# Side-chain swaps in a minibinder against a Bacteroidota carrier domain-containing protein

The target is a carrier domain-containing protein from Bacteroidota.

Target sequence: MEQNEIIAQLRTTLYDVKPQISAAIGNADNFRDDWGLDSLELVEFVARIEQSFKILIPDKDLKELYSLNATAAYLHSKMIVV

Starting binder sequence: SEELEEITEEMVFRVFRNVHGGVDERIMRRFRRKVRELERLKKKAEDGDDEDDEEIEEEIEELQEEFRPDLRKWLRERLKREEEQQ

Here is the predicted structure of the unmutated complex.
């Protein structure tokens, strides 16, 4: 799955959590620092990512999911088949 | 009486509303302990002014992070049930 396709899917997922930022947030913007995503919203976002991408994200890895770009890079690295 | 009370009530409401045996008792006991801590912080903020809100917000975030593993397990189970009922 291509990086830009992952990002597009992440925006759809983010819409389910906080629709007011999903279209406006830039790919490099920090969820918490730039857009005020709180801890509960982040947890819900991650749970929906796990469901949509059919993966489990360990709690220790959540710090890596701070932007759309960072999250997509994380997911791309975890979805390497073969 | 402020944003703290609303955040605390939302956390409790979300947990209780979606519990039909999906959250174990250990999680509920820990959550109740954290709610009491938030209520203590709320009372402390009433003695202070809105300028202390940033410190209180940081303590709320720390509390939410401590509860995070339990909430994540619960959300995974909830979303799985919703998918199966579709």
């Amino acid at each position: 799955m291509e990086q830009n396709e992952i990002i597009a899917q992440l925006r759809t997922t983010l819409y389910d959590v906080k629709p007011q930022i999903s279209a406006a947030i830039g790919n490099a913007d920090n969820f918490r620092d730039d857009w005020g995503l709180d801890s509960l919203e982040l947890v819900e976002f991650v749970a929906r990512i796990e469901q949509s991408f059919k993966i489990l994200i360990p709690d220790k890895d959540l710090k890596e999911l701070y932007s759309l770009n960072a999250t997509a890079a994380y997911l791309h690295s975890k979805m390497i088949v073969v | 009486s402020e944003e703290l009370e609303e955040i605390t009530e939302e956390m409790v409401f979300r947990v209780f509303r979606n519990v039909h045996g999906g959250v174990d008792e250990r999680i509920m006991r820990r959550f109740r302990r954290k709610v009491r801590e938030l209520e203590r912080l709320k009372k402390k903020a009433e003695d202070g002014d809105d300028e202390d809100d940033e410190e209180i917000e940081e303590e709320i975030e720390e509390l939410q992070e401590e509860f995070r593993p339990d909430l994540r397990k619960w959300l995974r189970e909830r979303l799985k049930r919703e998918e199966e009922q579709q």

All structures and outcomes here are computed predictions, and none has been measured in an experiment.

## Step 1. R68L

In the starting design, the first baseline, binder R68 on helix 3 rests against target V43 and L62 and forms a salt bridge with D59. The binder bearing R68L is predicted to outperform it by a wide margin and becomes the baseline.

L68 keeps only the V43 contact, while binder E5 now reaches target D38 and hydrogen-bonds to the S39 backbone. Leucine probably suits the nonpolar surface at V43 better than a charged side chain does.

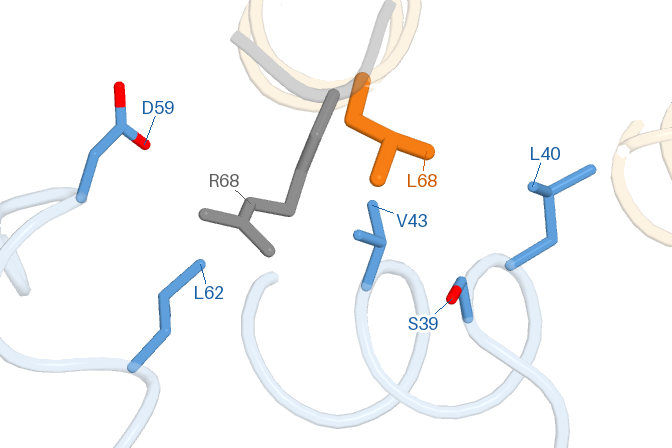
R68L near target S39, L40, V43, D59 and L62, with the old side chain gray, the new one orange and target residues blue. In every panel, a dashed line is a polar contact in that particular model; the discussion ignores those that don't recur across predictions.

## Step 2. L68M, L71F and L79Q

Binder L68 touches target V43, L71 touches L40 and V43, and L79 lies against A47 and R48. After L68M, L71F and L79Q, the modelled binder holds the target far more loosely than the baseline does.

No reliable placement emerges, and the swaps are dropped. Altered shape near V43 or added polarity near A47 could be responsible.

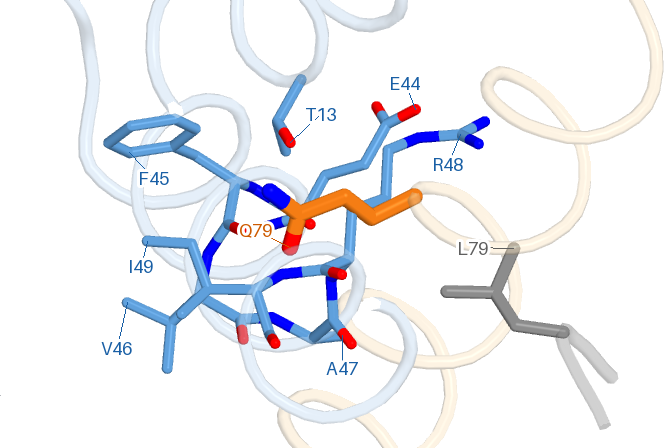
L79Q, overlaid on the baseline pose, near target A47, R48 and their neighbours.

## Step 3. N18R, P69R and R72L

Binder N18 hydrogen-bonds to target E44, and P69 grazes D59. R72 contacts V43 and L62, pairs with E50 and D59, and bonds to the I57 backbone. Carrying N18R, P69R and R72L, the binder is improved in predicted binding and becomes the baseline.

R18 forms a salt bridge with target E44 and touches V17, R69 only grazes D59, and L72 covers V43 and A47. Binder F67 and L68 also gain contact with target L40. Better nonpolar coverage and the new charge pair may outweigh the lost salt bridges, although no swap can be credited alone.

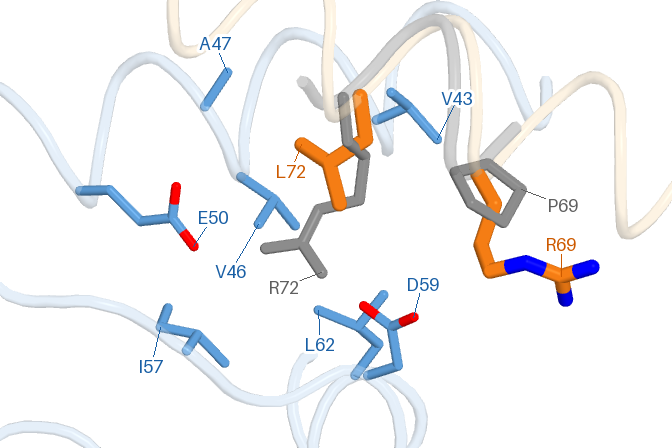
R72L and P69R near target V43, A47, E50, D59 and L62.

## Step 4. V12A

Binder V12, on helix 1, sits against target L40. Following V12A, computed affinity falls sharply from the baseline, so valine stays.

The model no longer settles on a bound arrangement. Alanine is probably too short to fill the space beside L40, and the binder's own packing may suffer too.

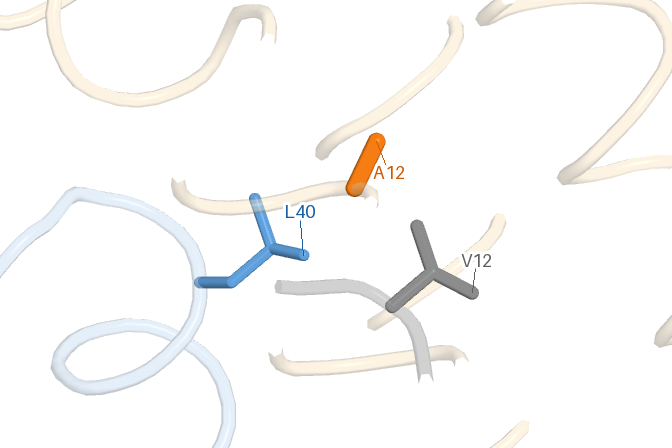
V12A, overlaid on the baseline pose, beside target L40.

## Step 5. F67Y, R69P and K80R

Binder F67 contacts target L40, while R69 and K80 just brush D59 and Q51, respectively. F67Y, R69P and K80R render the modelled binder much less sticky than the baseline and are discarded.

The complex has no dependable geometry. A hydroxyl beside L40 or a proline within helix 3 could be costly, though earlier baselines accommodate that proline.

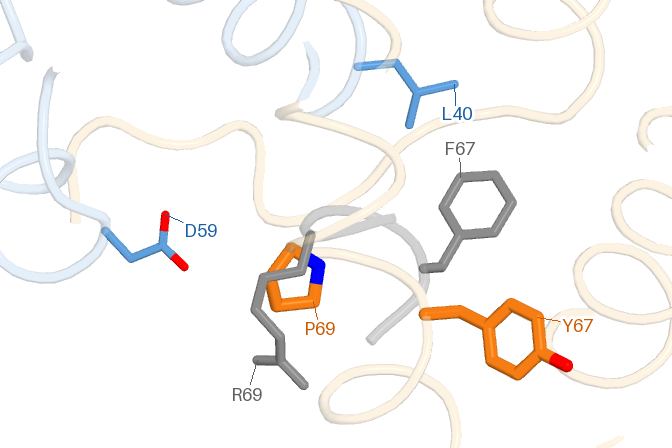
F67Y and R69P, overlaid on the baseline pose, near target L40 and D59.

## Step 6. R69Y, L79D and K80H

Binder L79 covers target A47 and R48, whereas R69 and K80 lie at the fringe of the interface. R69Y, L79D and K80H likely make a far looser binder than the baseline, which stands.

The docking is uncertain. A charge facing A47 is a plausible cause, but this step cannot separate the swaps.

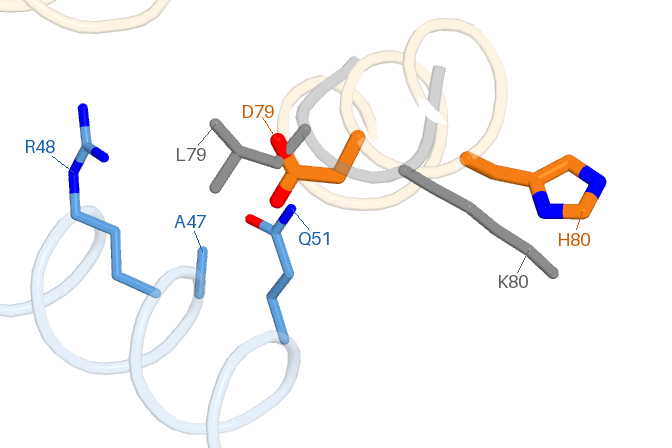
L79D and K80H near target A47, R48 and Q51.

## Step 7. D50G

Binder D50, on helix 3, has no lasting contact with the target. The binder bearing D50G is predicted to perform like the baseline, and the swap is not kept.

G50 makes no steady contact either, which probably explains the tolerance.

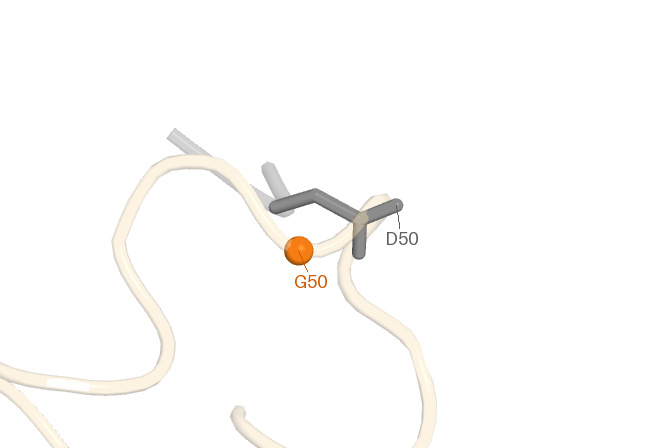
D50G, with no target residue near enough to draw.

## Step 8. L75E, R76E and K80R

Binder L75 spans target V43, E44 and A47, and K80 skims Q51. R76 pairs with E50, touches L56 and bonds to the I57 backbone. After L75E, R76E and K80R, the binder is expected to hold far more loosely than the baseline, and all are dropped.

No credible complex is obtained. The new glutamates would face target E44 and E50, so repulsion is a reasonable inference, along with lost nonpolar contact.

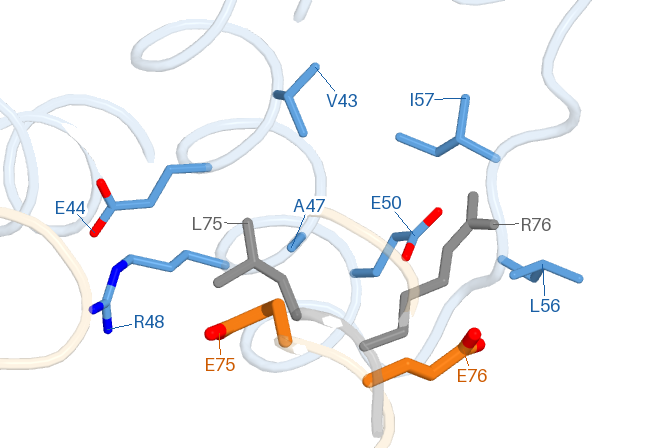
R76E and L75E, overlaid on the baseline pose, near target V43, E44, A47 and E50.

## Step 9. M28K

Binder M28, on helix 2, does not consistently touch the target. Carrying M28K, the binder is improved in computed binding and replaces the baseline.

K28 also stays clear of the target, and binder L75 loses its contact with target V43. These contacts do not explain the gain.

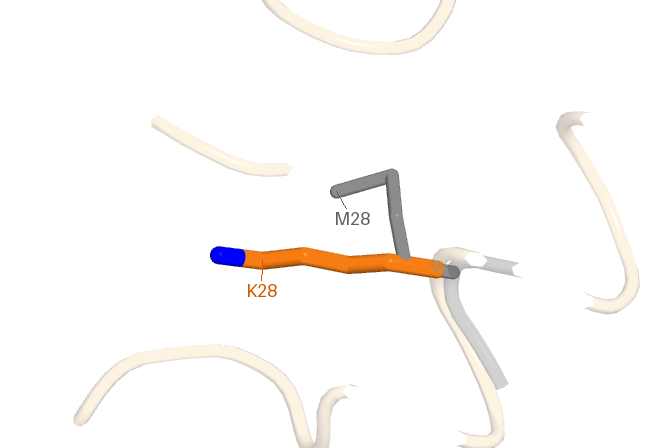
M28K, with no target residue within drawing range.

## Step 10. E5R

Binder E5, in the N-terminal loop, forms a salt bridge with target R32 and hydrogen bonds with S39, despite lying near the like-charged D38. Predicted affinity following E5R decreases greatly from the baseline, so glutamate is retained.

R5 merely brushes S39. The loss of both the R32 pairing and the hydrogen bonds probably frees this end of the binder.

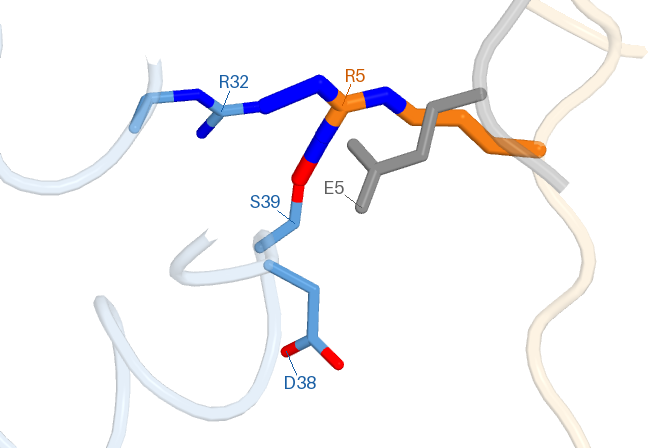
E5R near target R32, D38 and S39.

## Step 11. L71Y

Binder L71 nestles against target L40 and V43. In the model, L71Y renders the binder far less sticky than the baseline and is set aside.

Y71 reaches the same residues, and binder L75 regains V43. However, binder I7 and L68 lose L40, and R18 loses a backbone hydrogen bond to target R48. The larger ring seems to disturb a cluster fitted to leucine.

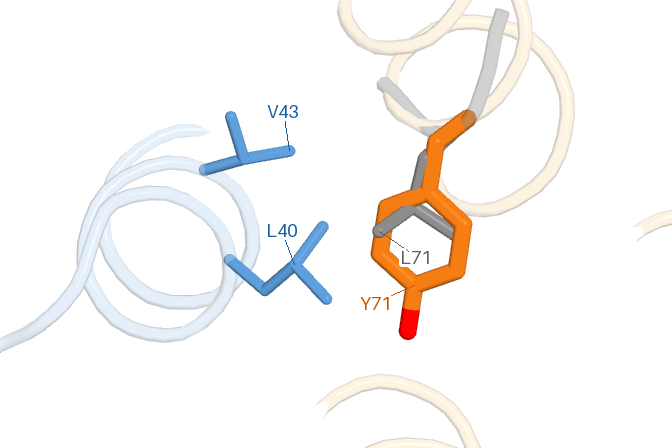
L71Y against target L40 and V43.

## Step 12. E5D, R18L and F67Y

Binder E5 engages target R32 and S39, R18 pairs with E44, and F67 meets L40. E5D, R18L and F67Y likely make a much looser binder, leaving the baseline in place.

The model cannot position the variant with confidence. Aspartate may fall short of R32, leucine cannot form a salt bridge with E44, and tyrosine adds polarity at L40, but their shares are unknown.

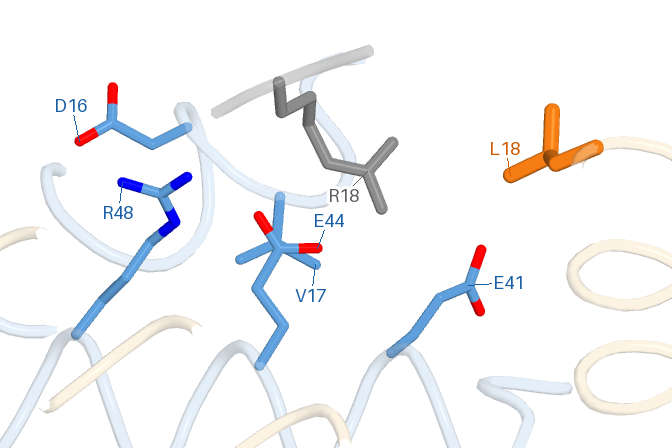
R18L, overlaid on the baseline pose, near target V17, E44 and R48.

## Step 13. R18Y, L68I and L71A

Binder R18 contacts target V17 and E44, while L68 and L71 both meet L40 and V43. The binder bearing R18Y, L68I and L71A is predicted to underperform the baseline severely and is not kept.

Its placement is unresolved. Removing the charge opposite E44, reshaping position 68 and shrinking position 71 could each contribute.

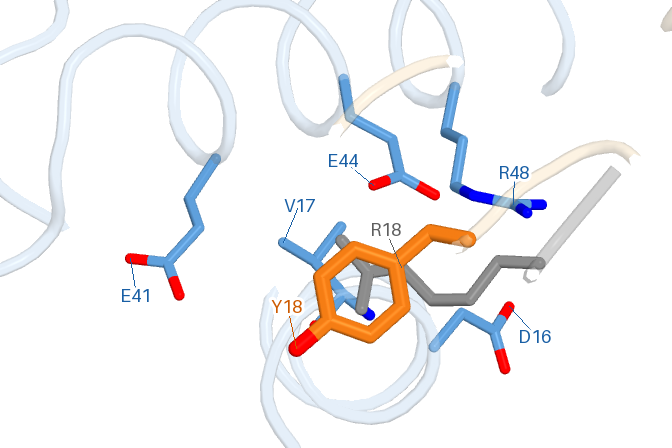
R18Y near target V17, E44 and R48.

## Step 14. L79D

Binder L79 lies over target A47 and R48, and its backbone hydrogen-bonds to Q51. After L79D alone, the modelled binder holds far more loosely than the baseline, so leucine remains.

No trustworthy arrangement is found, and this swap could suffice to explain step 6. Despite the nearby positive charge of R48, the site appears to need a nonpolar side chain.

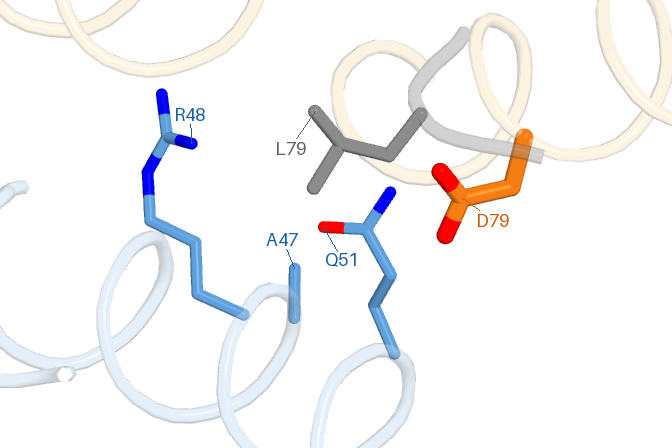
L79D, overlaid on the baseline pose, near target A47, R48 and Q51.

## Step 15. D70E

Binder D70 lies on helix 3 without steadily contacting the target. Carrying D70E, the binder is essentially unchanged in predicted binding, and the baseline stays.

E70 likewise finds no partner, as might be expected of so conservative a swap. Binder L75 regains target V43 without evident benefit.

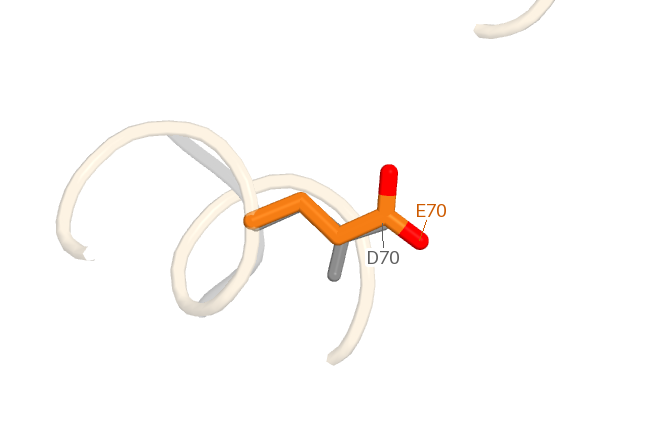
D70E, with no target residue close enough to show.

## Step 16. E2N

Binder E2, in the N-terminal loop, has no stable partner on the target. Computed affinity following E2N remains near the baseline, and the swap is not adopted.

N2 has none either, suggesting that the charge here matters little.

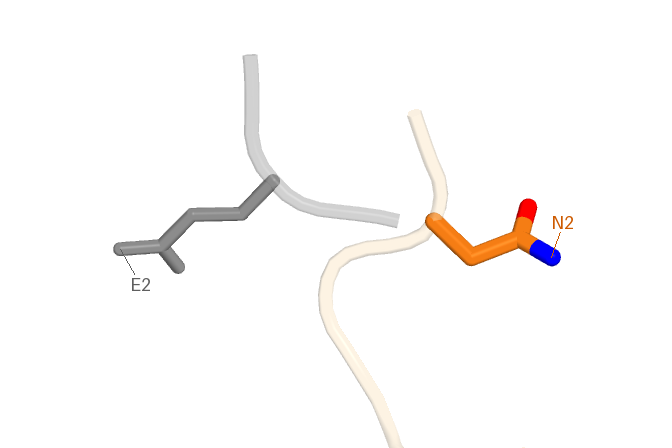
E2N, with the old binder overlaid on the new pose and no target residue near enough to draw.

## Step 17. E5H, M11L and R76Q

Binder E5 engages target R32 and S39, M11 touches D38 and L40, and R76 pairs with E50 and D59. E5H, M11L and R76Q render the binder much less sticky than the baseline in the prediction and are discarded.

The bound geometry is doubtful. Losing charge pairs at both ends of the interface is a plausible cause, and the effect of M11L cannot be separated.

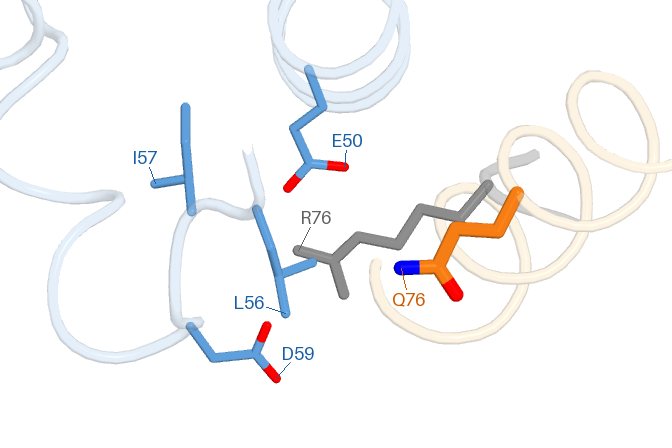
R76Q, overlaid on the baseline pose, near target E50, L56, I57 and D59.

## Step 18. F67H, R76I and L79I

Binder F67 meets target L40, R76 pairs with E50 and D59, and L79 covers A47 and R48. F67H, R76I and L79I likely make a far looser binder than the baseline, which is retained.

No convincing complex results. Histidine is more polar than phenylalanine, and isoleucine forms no salt bridges and favors helices less than leucine does, so any of the swaps may contribute.

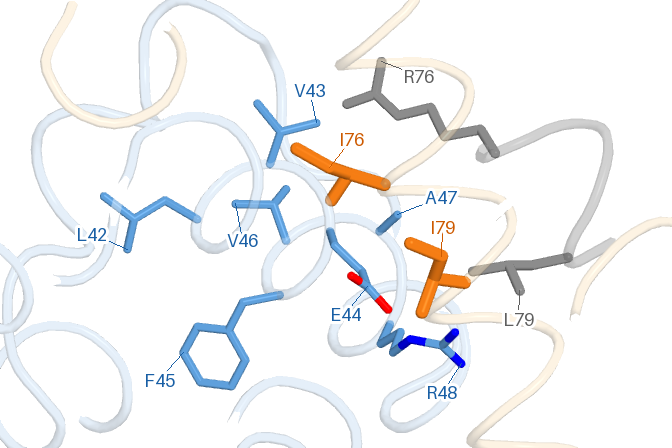
R76I and L79I, overlaid on the baseline pose, near target V43, E44, A47 and R48.

## Step 19. D47A

Binder D47, on helix 2, makes no persistent contact with the target. The binder bearing D47A is predicted to match the baseline, and the swap is not carried forward.

The new alanine also lies outside the interface, probably explaining the lack of effect.

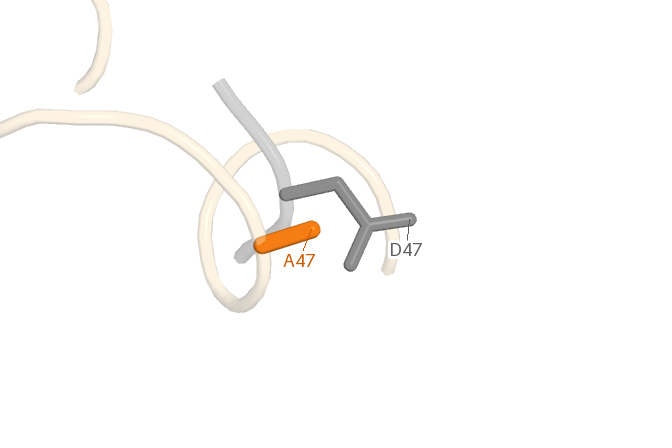
D47A, with no target residue near enough to appear.

## The resulting design

The best design comes from step 9 and carries N18R, M28K, R68L, P69R and R72L. Its interface is confidently modelled, and its predicted binding far exceeds that of the start.

Final binder sequence: SEELEEITEEMVFRVFRRVHGGVDERIKRRFRRKVRELERLKKKAEDGDDEDDEEIEEEIEELQEEFLRDLLKWLRERLKREEEQQ

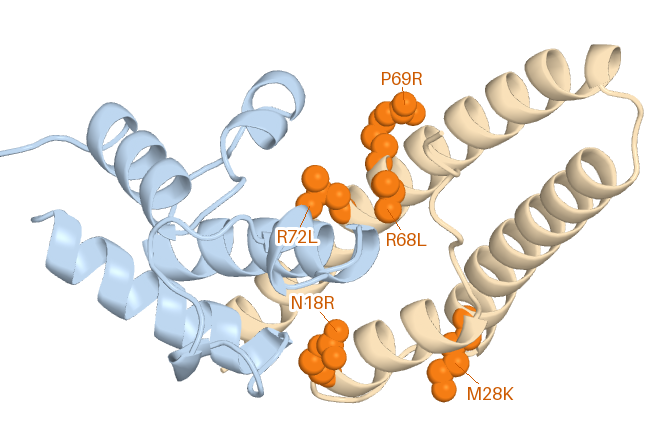
The final complex, with the target pale blue, the binder pale orange and side chains that differ from the start as orange spheres.

## What the target asks of a binder

The predictions favor a closely fitted nonpolar cover over target L40, V43 and A47. Binder I7, M11, V12, V15 and F67 gather around L40, and leucines 68, 71, 72, 75 and 79 run along the target helix. Single swaps support leucine over arginine at 68, over tyrosine at 71 and over aspartate at 79, and valine over alanine at 12.

Around this cover, the predictions favor complementary charges: binder E5 against target R32 and S39, R18 against E44, and R76 against E50 and D59. Binder E83 also pairs with target K54, though it is untested. Only E5 is probed alone, so the evidence for the arginines rests on combined swaps.

The changes to avoid are charge on the nonpolar strip, shrinking or enlarging the side chains fitted around L40, and loss of the flanking charge pairs. Binder positions 2, 47, 50 and 70 tolerate the swaps tried, while lysine is favored at 28 for reasons the contacts do not reveal.